The binder covers a surface near the N-terminus of a GAF domain-containing protein from Bacillota. This surface consists of an extended loop and the helix that follows it, where hydrophobic side chains lie among lysines and glutamates.

Target sequence: MFQVVEYKGTKEENYLLLIKQLKALVEDEENRIANLSNASALLNQFLTDINWVGFYLLEKDELVLGPFQGLPACVRIPVGKGVCGTAARERKAIRVPDVEQFPGHIACDARSRSEIVLPLIADGELIGVLDIDSPLKDRFDETDEKYLQMFADVLAQYVK

Starting minibinder, 91 residues: QPPHNLAGLSFSEKLAVLRERAEGFAQNESEDIRAYHEETLEVVAEVEAMVAERGDNPDDGELLFAVIDVEGYVVKLMVKSWRYEQAKANQ

In the starting design, binder helix 3 runs along the target helix, setting F65, I68, V75 and V79 against the stretch from target L16 to L25. Binder D69 and K76 form salt bridges with target K20 and E27, respectively, and the binder's N-terminal loop rests against target K8. All structures and outcomes here are predictions from a structural model, plausible but untested by experiment. Each step makes one mutation in the parent, meaning the best design so far.

## Step 1: V79M

In the modelled complex, the V79M variant is predicted to bind less favorably than the parent. Binder V79, on helix 3, nestles among target F2, A24 and L25. With methionine, the binder cannot be placed reliably, so there are no new contacts to compare. A long, flexible side chain may fit this hydrophobic spot less well than compact valine, which stays.

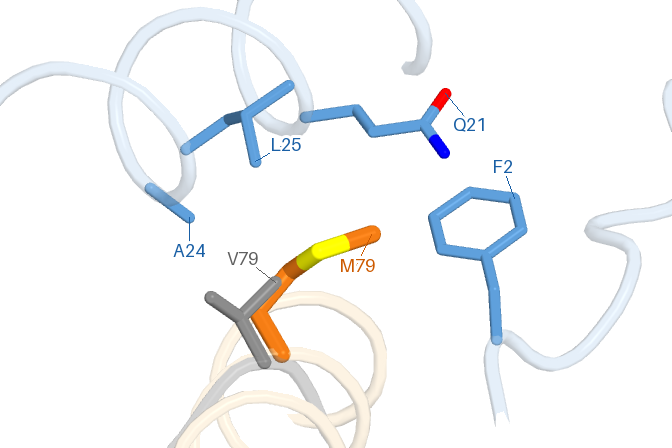
V79M beside target F2, Q21, A24 and L25, with the old side chain in gray, the new one in orange and target residues in blue. Throughout, dashed lines are the polar contacts of just the one model drawn; the description keeps to bonds found in a majority of the models.

## Step 2: E85R

The predicted verdict on E85R is that binding worsens. Binder E85 lies late in helix 3 and makes no lasting contact with the target, and the arginine variant yields no trustworthy arrangement of the complex. Reversing the charge could disturb the binder's own electrostatics, but the contacts do not explain the result. E85 is retained.

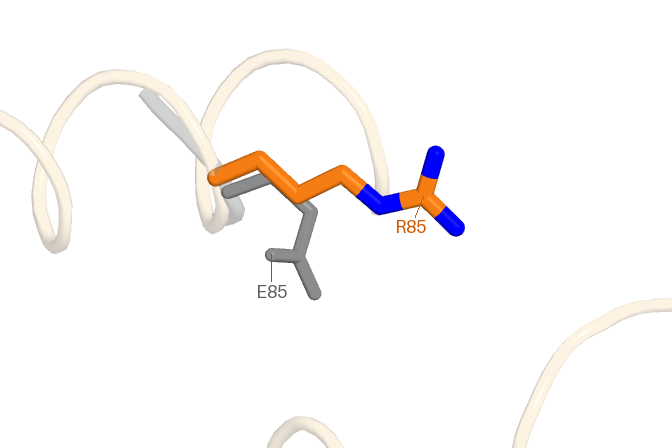
E85R, with no target residue near enough to be drawn.

## Step 3: H4L

Judged against the parent, the H4L variant has a firmer modelled hold on the target. Histidine, in the binder's N-terminal loop, only grazes target E6, whereas leucine forms backbone-to-backbone hydrogen bonds with target V4 and E6. Binder P3 also gains contact with target V5 and E6, and binder V75 with target V4, while binder W82 leaves target M1.

Because the new hydrogen bonds belong to the main chain, leucine probably helps indirectly, by favoring an extended shape that lets the two loops pair like strands. H4L is carried forward.

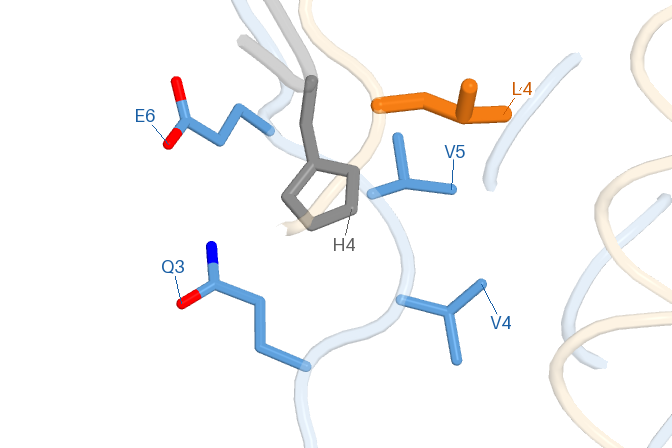
H4L alongside target Q3, V4, V5 and E6.

## Step 4: V75I

Predicted binding by the V75I variant surpasses that of the parent. Valine at this helix 3 position touches target V4 and Q21, and isoleucine keeps both while also reaching target V5. The extra carbon seems to fill space between the target's loop and helix without giving up the branched, hydrophobic character of valine. V75I joins H4L in the parent.

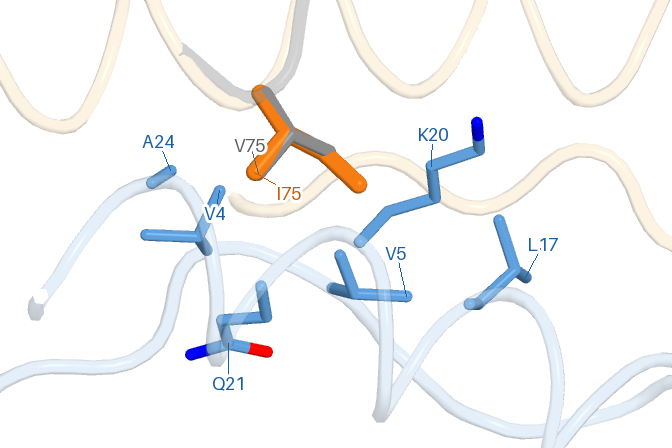
V75I among target V4, V5, L17, K20, Q21 and A24.

## Step 5: E71A

In complex with the target, the E71A variant is computed to bind far more favorably than the parent. Binder E71, on helix 3, lies against target L17, which alanine scarcely reaches. Yet contacts appear elsewhere: binder K14 forms a salt bridge with target E13, binder I68 meets target L17, and binder I75 meets target K20.

A carboxylate beside a leucine is poorly compensated for any water it sheds, and its bulk may also hold the helices apart. Trimming it plausibly lets the neighbors settle in. E71A is kept.

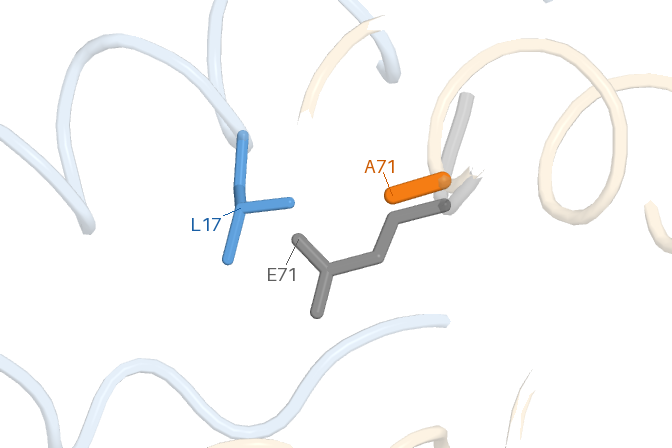
E71A next to target L17.

## Step 6: L4H

For L4H, which restores the starting residue, the computed verdict is much worse binding. The backbone hydrogen bonds to target V4 and E6 disappear, leaving histidine in glancing contact with target V5. Binder P3 and N5 both lose hold of target E6, although binder L64 gains target E13. The loop pairing appears to matter even with the changes to helix 3 in place, and L4 stays.

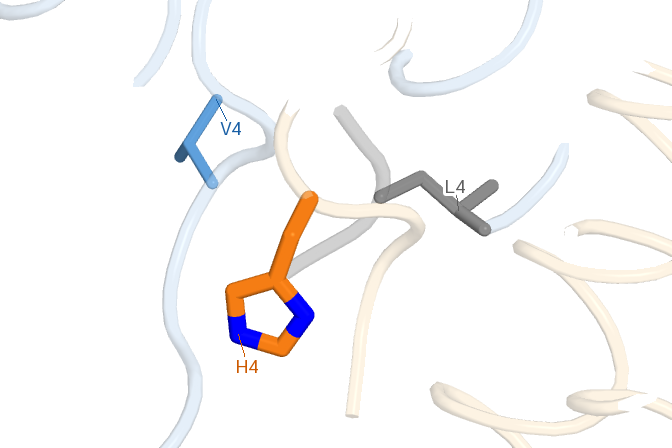
L4H near target V4.

## Step 7: A71V

Compared with the parent, the A71V variant is expected to hold the target far more loosely. Valine makes real contact with target L17, and binder L4 and L64 pick up target V5 and E13, respectively. However, binder K14 loses its salt bridge to target E13, and binder I75 parts from target K20.

Both glutamate and valine touch target L17, and both fare much worse than alanine. Since valine is uncharged, size is the likelier shared problem. The parent keeps A71.

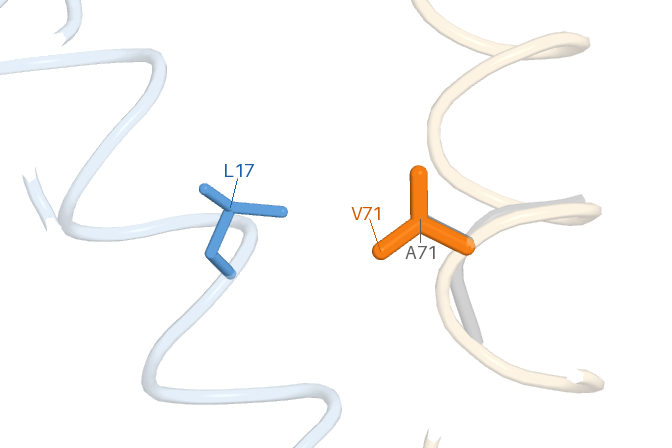
A71V next to target L17.

## Step 8: I68D

Modelled binding by the I68D variant trails far behind that of the parent. Binder I68, on helix 3, sits against target L16, L17 and K20. Aspartate trades this packing for a salt bridge with that lysine, while binder D69 loses its own bridge to it. Binder F65 also leaves target L16, though binder L4 gains target V5. The new ion pair thus seems merely to replace an old one, at the cost of hydrophobic contact. I68 remains.

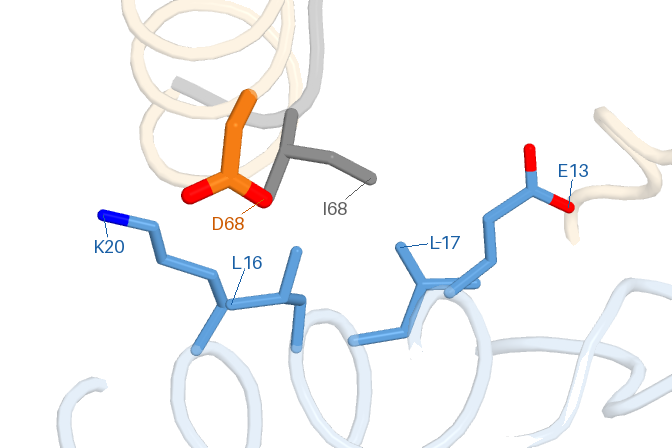
I68D with target E13, L16, L17 and K20.

## Step 9: K14E

The K14E variant is predicted to bind the target far less favorably than the parent does. Binder K14 reaches from helix 1 to form a salt bridge with target E13. Glutamate pairs with target K20 instead, and the binder shifts on the target, with N5 losing target E6 and A7 losing target K8. The reversed charge plausibly draws the binder toward a position that suits its loop poorly. The mutation is dropped.

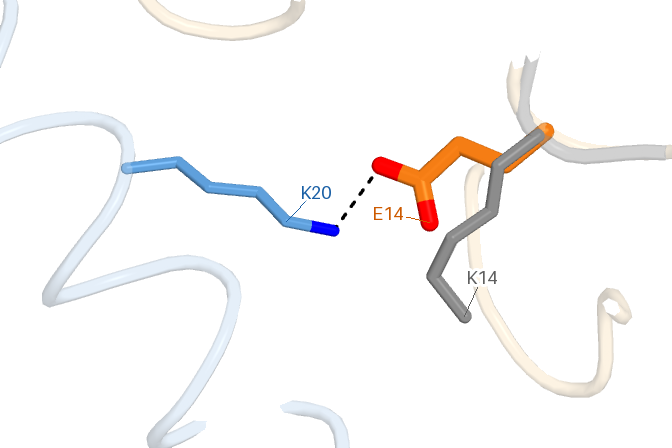
K14E with target K20, the old binder laid onto the new pose.

## Step 10: I68S

The modelled verdict on I68S is weaker binding. Serine keeps contact with target L16 but gives up target L17 and K20, while binder L64 gains target L16. The setback is smaller than with aspartate, perhaps because serine brings no charge to the patch. Neither small polar residue covers this surface as isoleucine does, and the parent is unchanged.

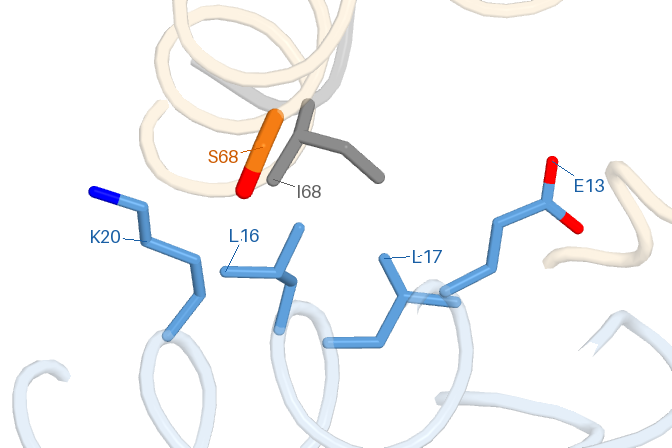
I68S with target E13, L16, L17 and K20.

## Step 11: P3R

Set against the parent, the P3R variant's predicted hold is neither firmer nor looser. Proline, in the binder's N-terminal loop, lies along target Q3, V4, V5 and E6, and arginine keeps all of these except V5. That such different residues perform alike suggests some freedom in the side chain here. With nothing gained, P3 stays.

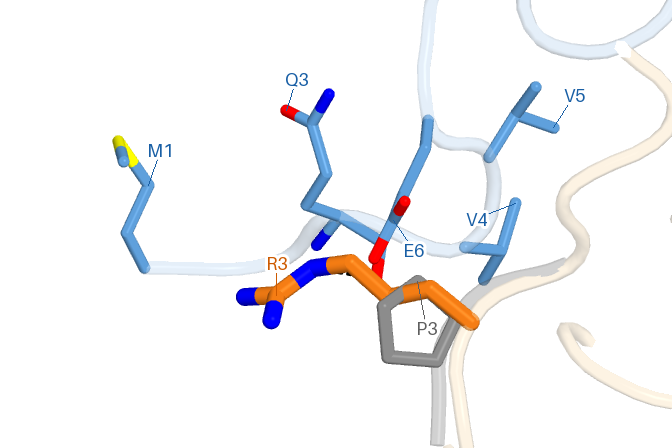
P3R alongside target M1, Q3, V4, V5 and E6.

## Step 12: R83W

Computed binding by the R83W variant resembles that of the parent. Binder R83, late in helix 3, leans on target L25 and donates a hydrogen bond to its backbone. Tryptophan keeps the packing without the bond. Meanwhile, binder K76 gains a hydrogen bond to the backbone of target A24, and binder L64 meets target L16. The gains and the loss may cancel, and R83 is retained.

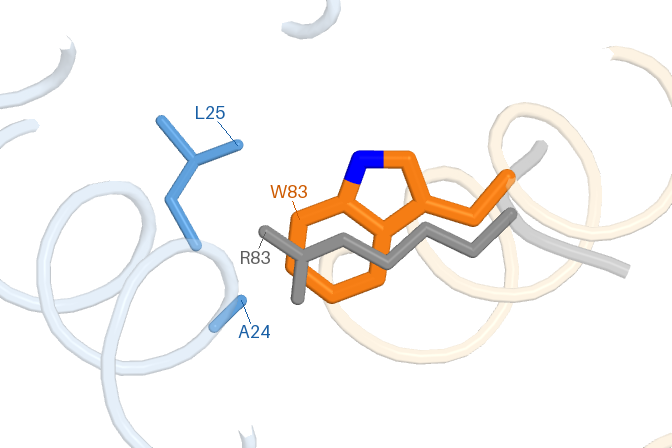
R83W beside target A24 and L25.

## Step 13: L4W

Modelled with the target, the L4W variant is expected to bind less favorably than the parent. Tryptophan rests on target V5 but lacks leucine's backbone hydrogen bonds to target V4 and E6. Binder N5 loses its hydrogen bond to target E6, and binder P3 and I75 lose target V5 and K20, respectively. Hydrophobicity alone seems insufficient, as the large ring may keep the backbones from aligning. L4 stays.

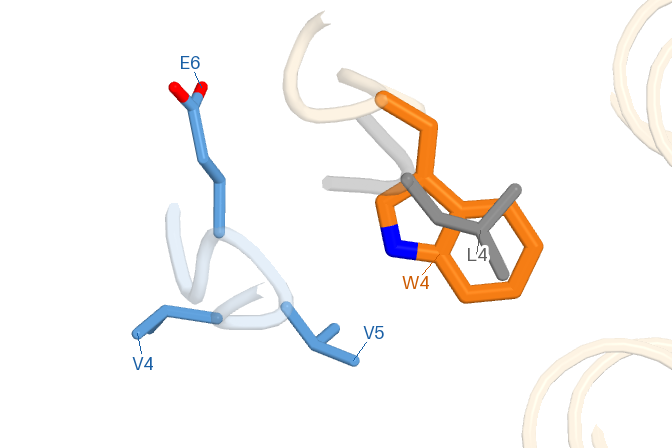
L4W alongside target V4, V5 and E6.

## Step 14: L4K

For L4K, the predicted verdict is a large loss of binding. Leucine's backbone pairing vanishes, and lysine finds no stable partner on the target. Binder N5 lets go of target E6 and binder I75 of target K20, although binder L64 gains target E13. Lysine and histidine both cost more than tryptophan, which suggests that this position prefers a nonpolar side chain, ideally of moderate size. The parent again keeps leucine.

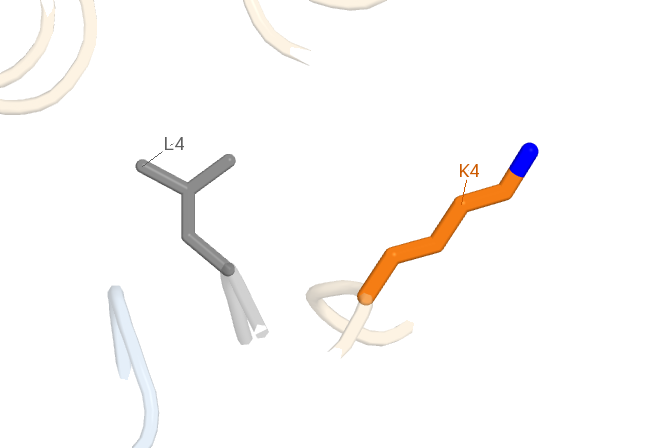
L4K, with the old binder laid onto the new pose and no target residue near enough to be drawn.

## Step 15: K14H

Relative to the parent, the K14H variant has a looser computed hold on the target. Histidine, shorter than lysine and mostly neutral, loses the salt bridge to target E13 and makes no consistent contact in its place. Removing the positive charge costs less than reversing it, as expected if this ion pair helps position the binder. K14 is kept.

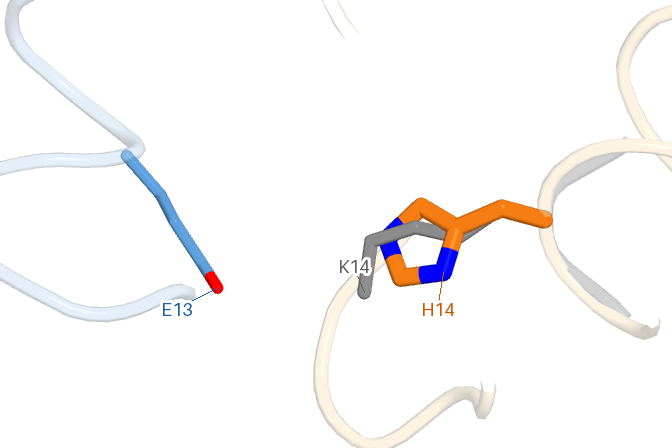
K14H near target E13.

## Step 16: K76M

Predicted binding by the K76M variant is about level with that of the parent. Binder K76, on helix 3, lies against target E27 and forms a salt bridge with it. Methionine loses the bridge but touches both target A24 and E27, and binder L64 gains target L16. Added packing may make up for an ion pair that is worth little at the edge of the site. K76 remains.

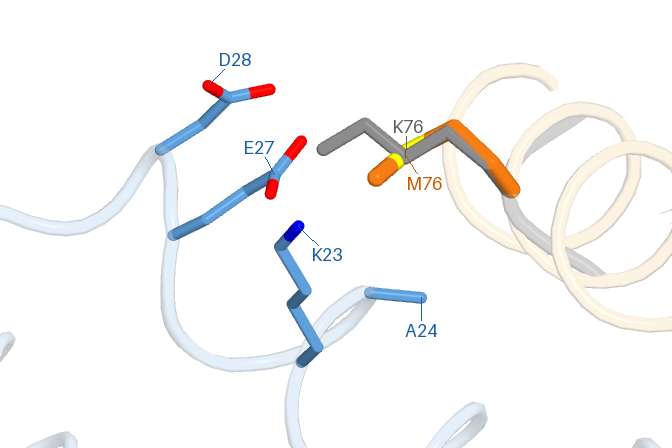
K76M with target K23, A24, E27 and D28.

## The best design and what the target wants

The best design of the series is H4L+E71A+V75I, which is predicted to bind far better than the start and has a confidently modelled interface.

Its sequence: QPPLNLAGLSFSEKLAVLRERAEGFAQNESEDIRAYHEETLEVVAEVEAMVAERGDNPDDGELLFAVIDVAGYVIKLMVKSWRYEQAKANQ

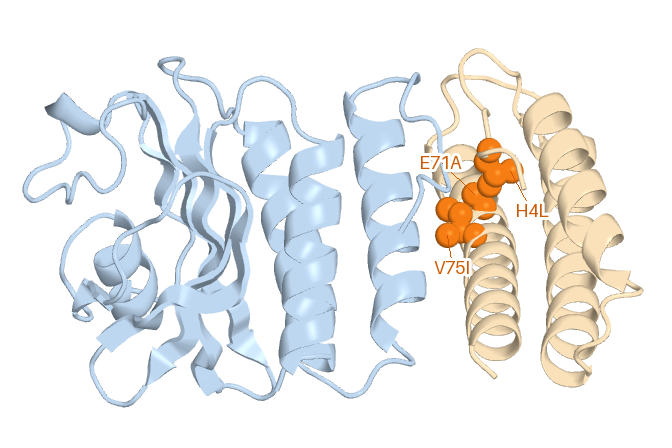
The whole final complex, with the target in pale blue, the binder in pale orange and the side chains that differ from the start as orange spheres.

The predictions favor a binder that engages the target's loop and helix together. Along the loop, they favor backbone pairing with target V4 and E6, which leucine at binder position 4 supports and histidine, lysine and tryptophan do not. Along the helix, they favor branched hydrophobic side chains at binder I68, I75 and V79, with a small alanine at position 71 opposite target L17. From helix 1, they favor a lysine at position 14 to pair with target E13.

Binder positions 3, 76 and 83 each tolerate the one replacement tried. The choices to avoid are extra bulk at 71, small polar or acidic residues at 68, and loss or reversal of the positive charge at 14. Methionine at 79 and arginine at 85 are also disfavored, for less clear reasons. On this surface, a new contact or salt bridge should be weighed against the packing and backbone pairing it is predicted to displace.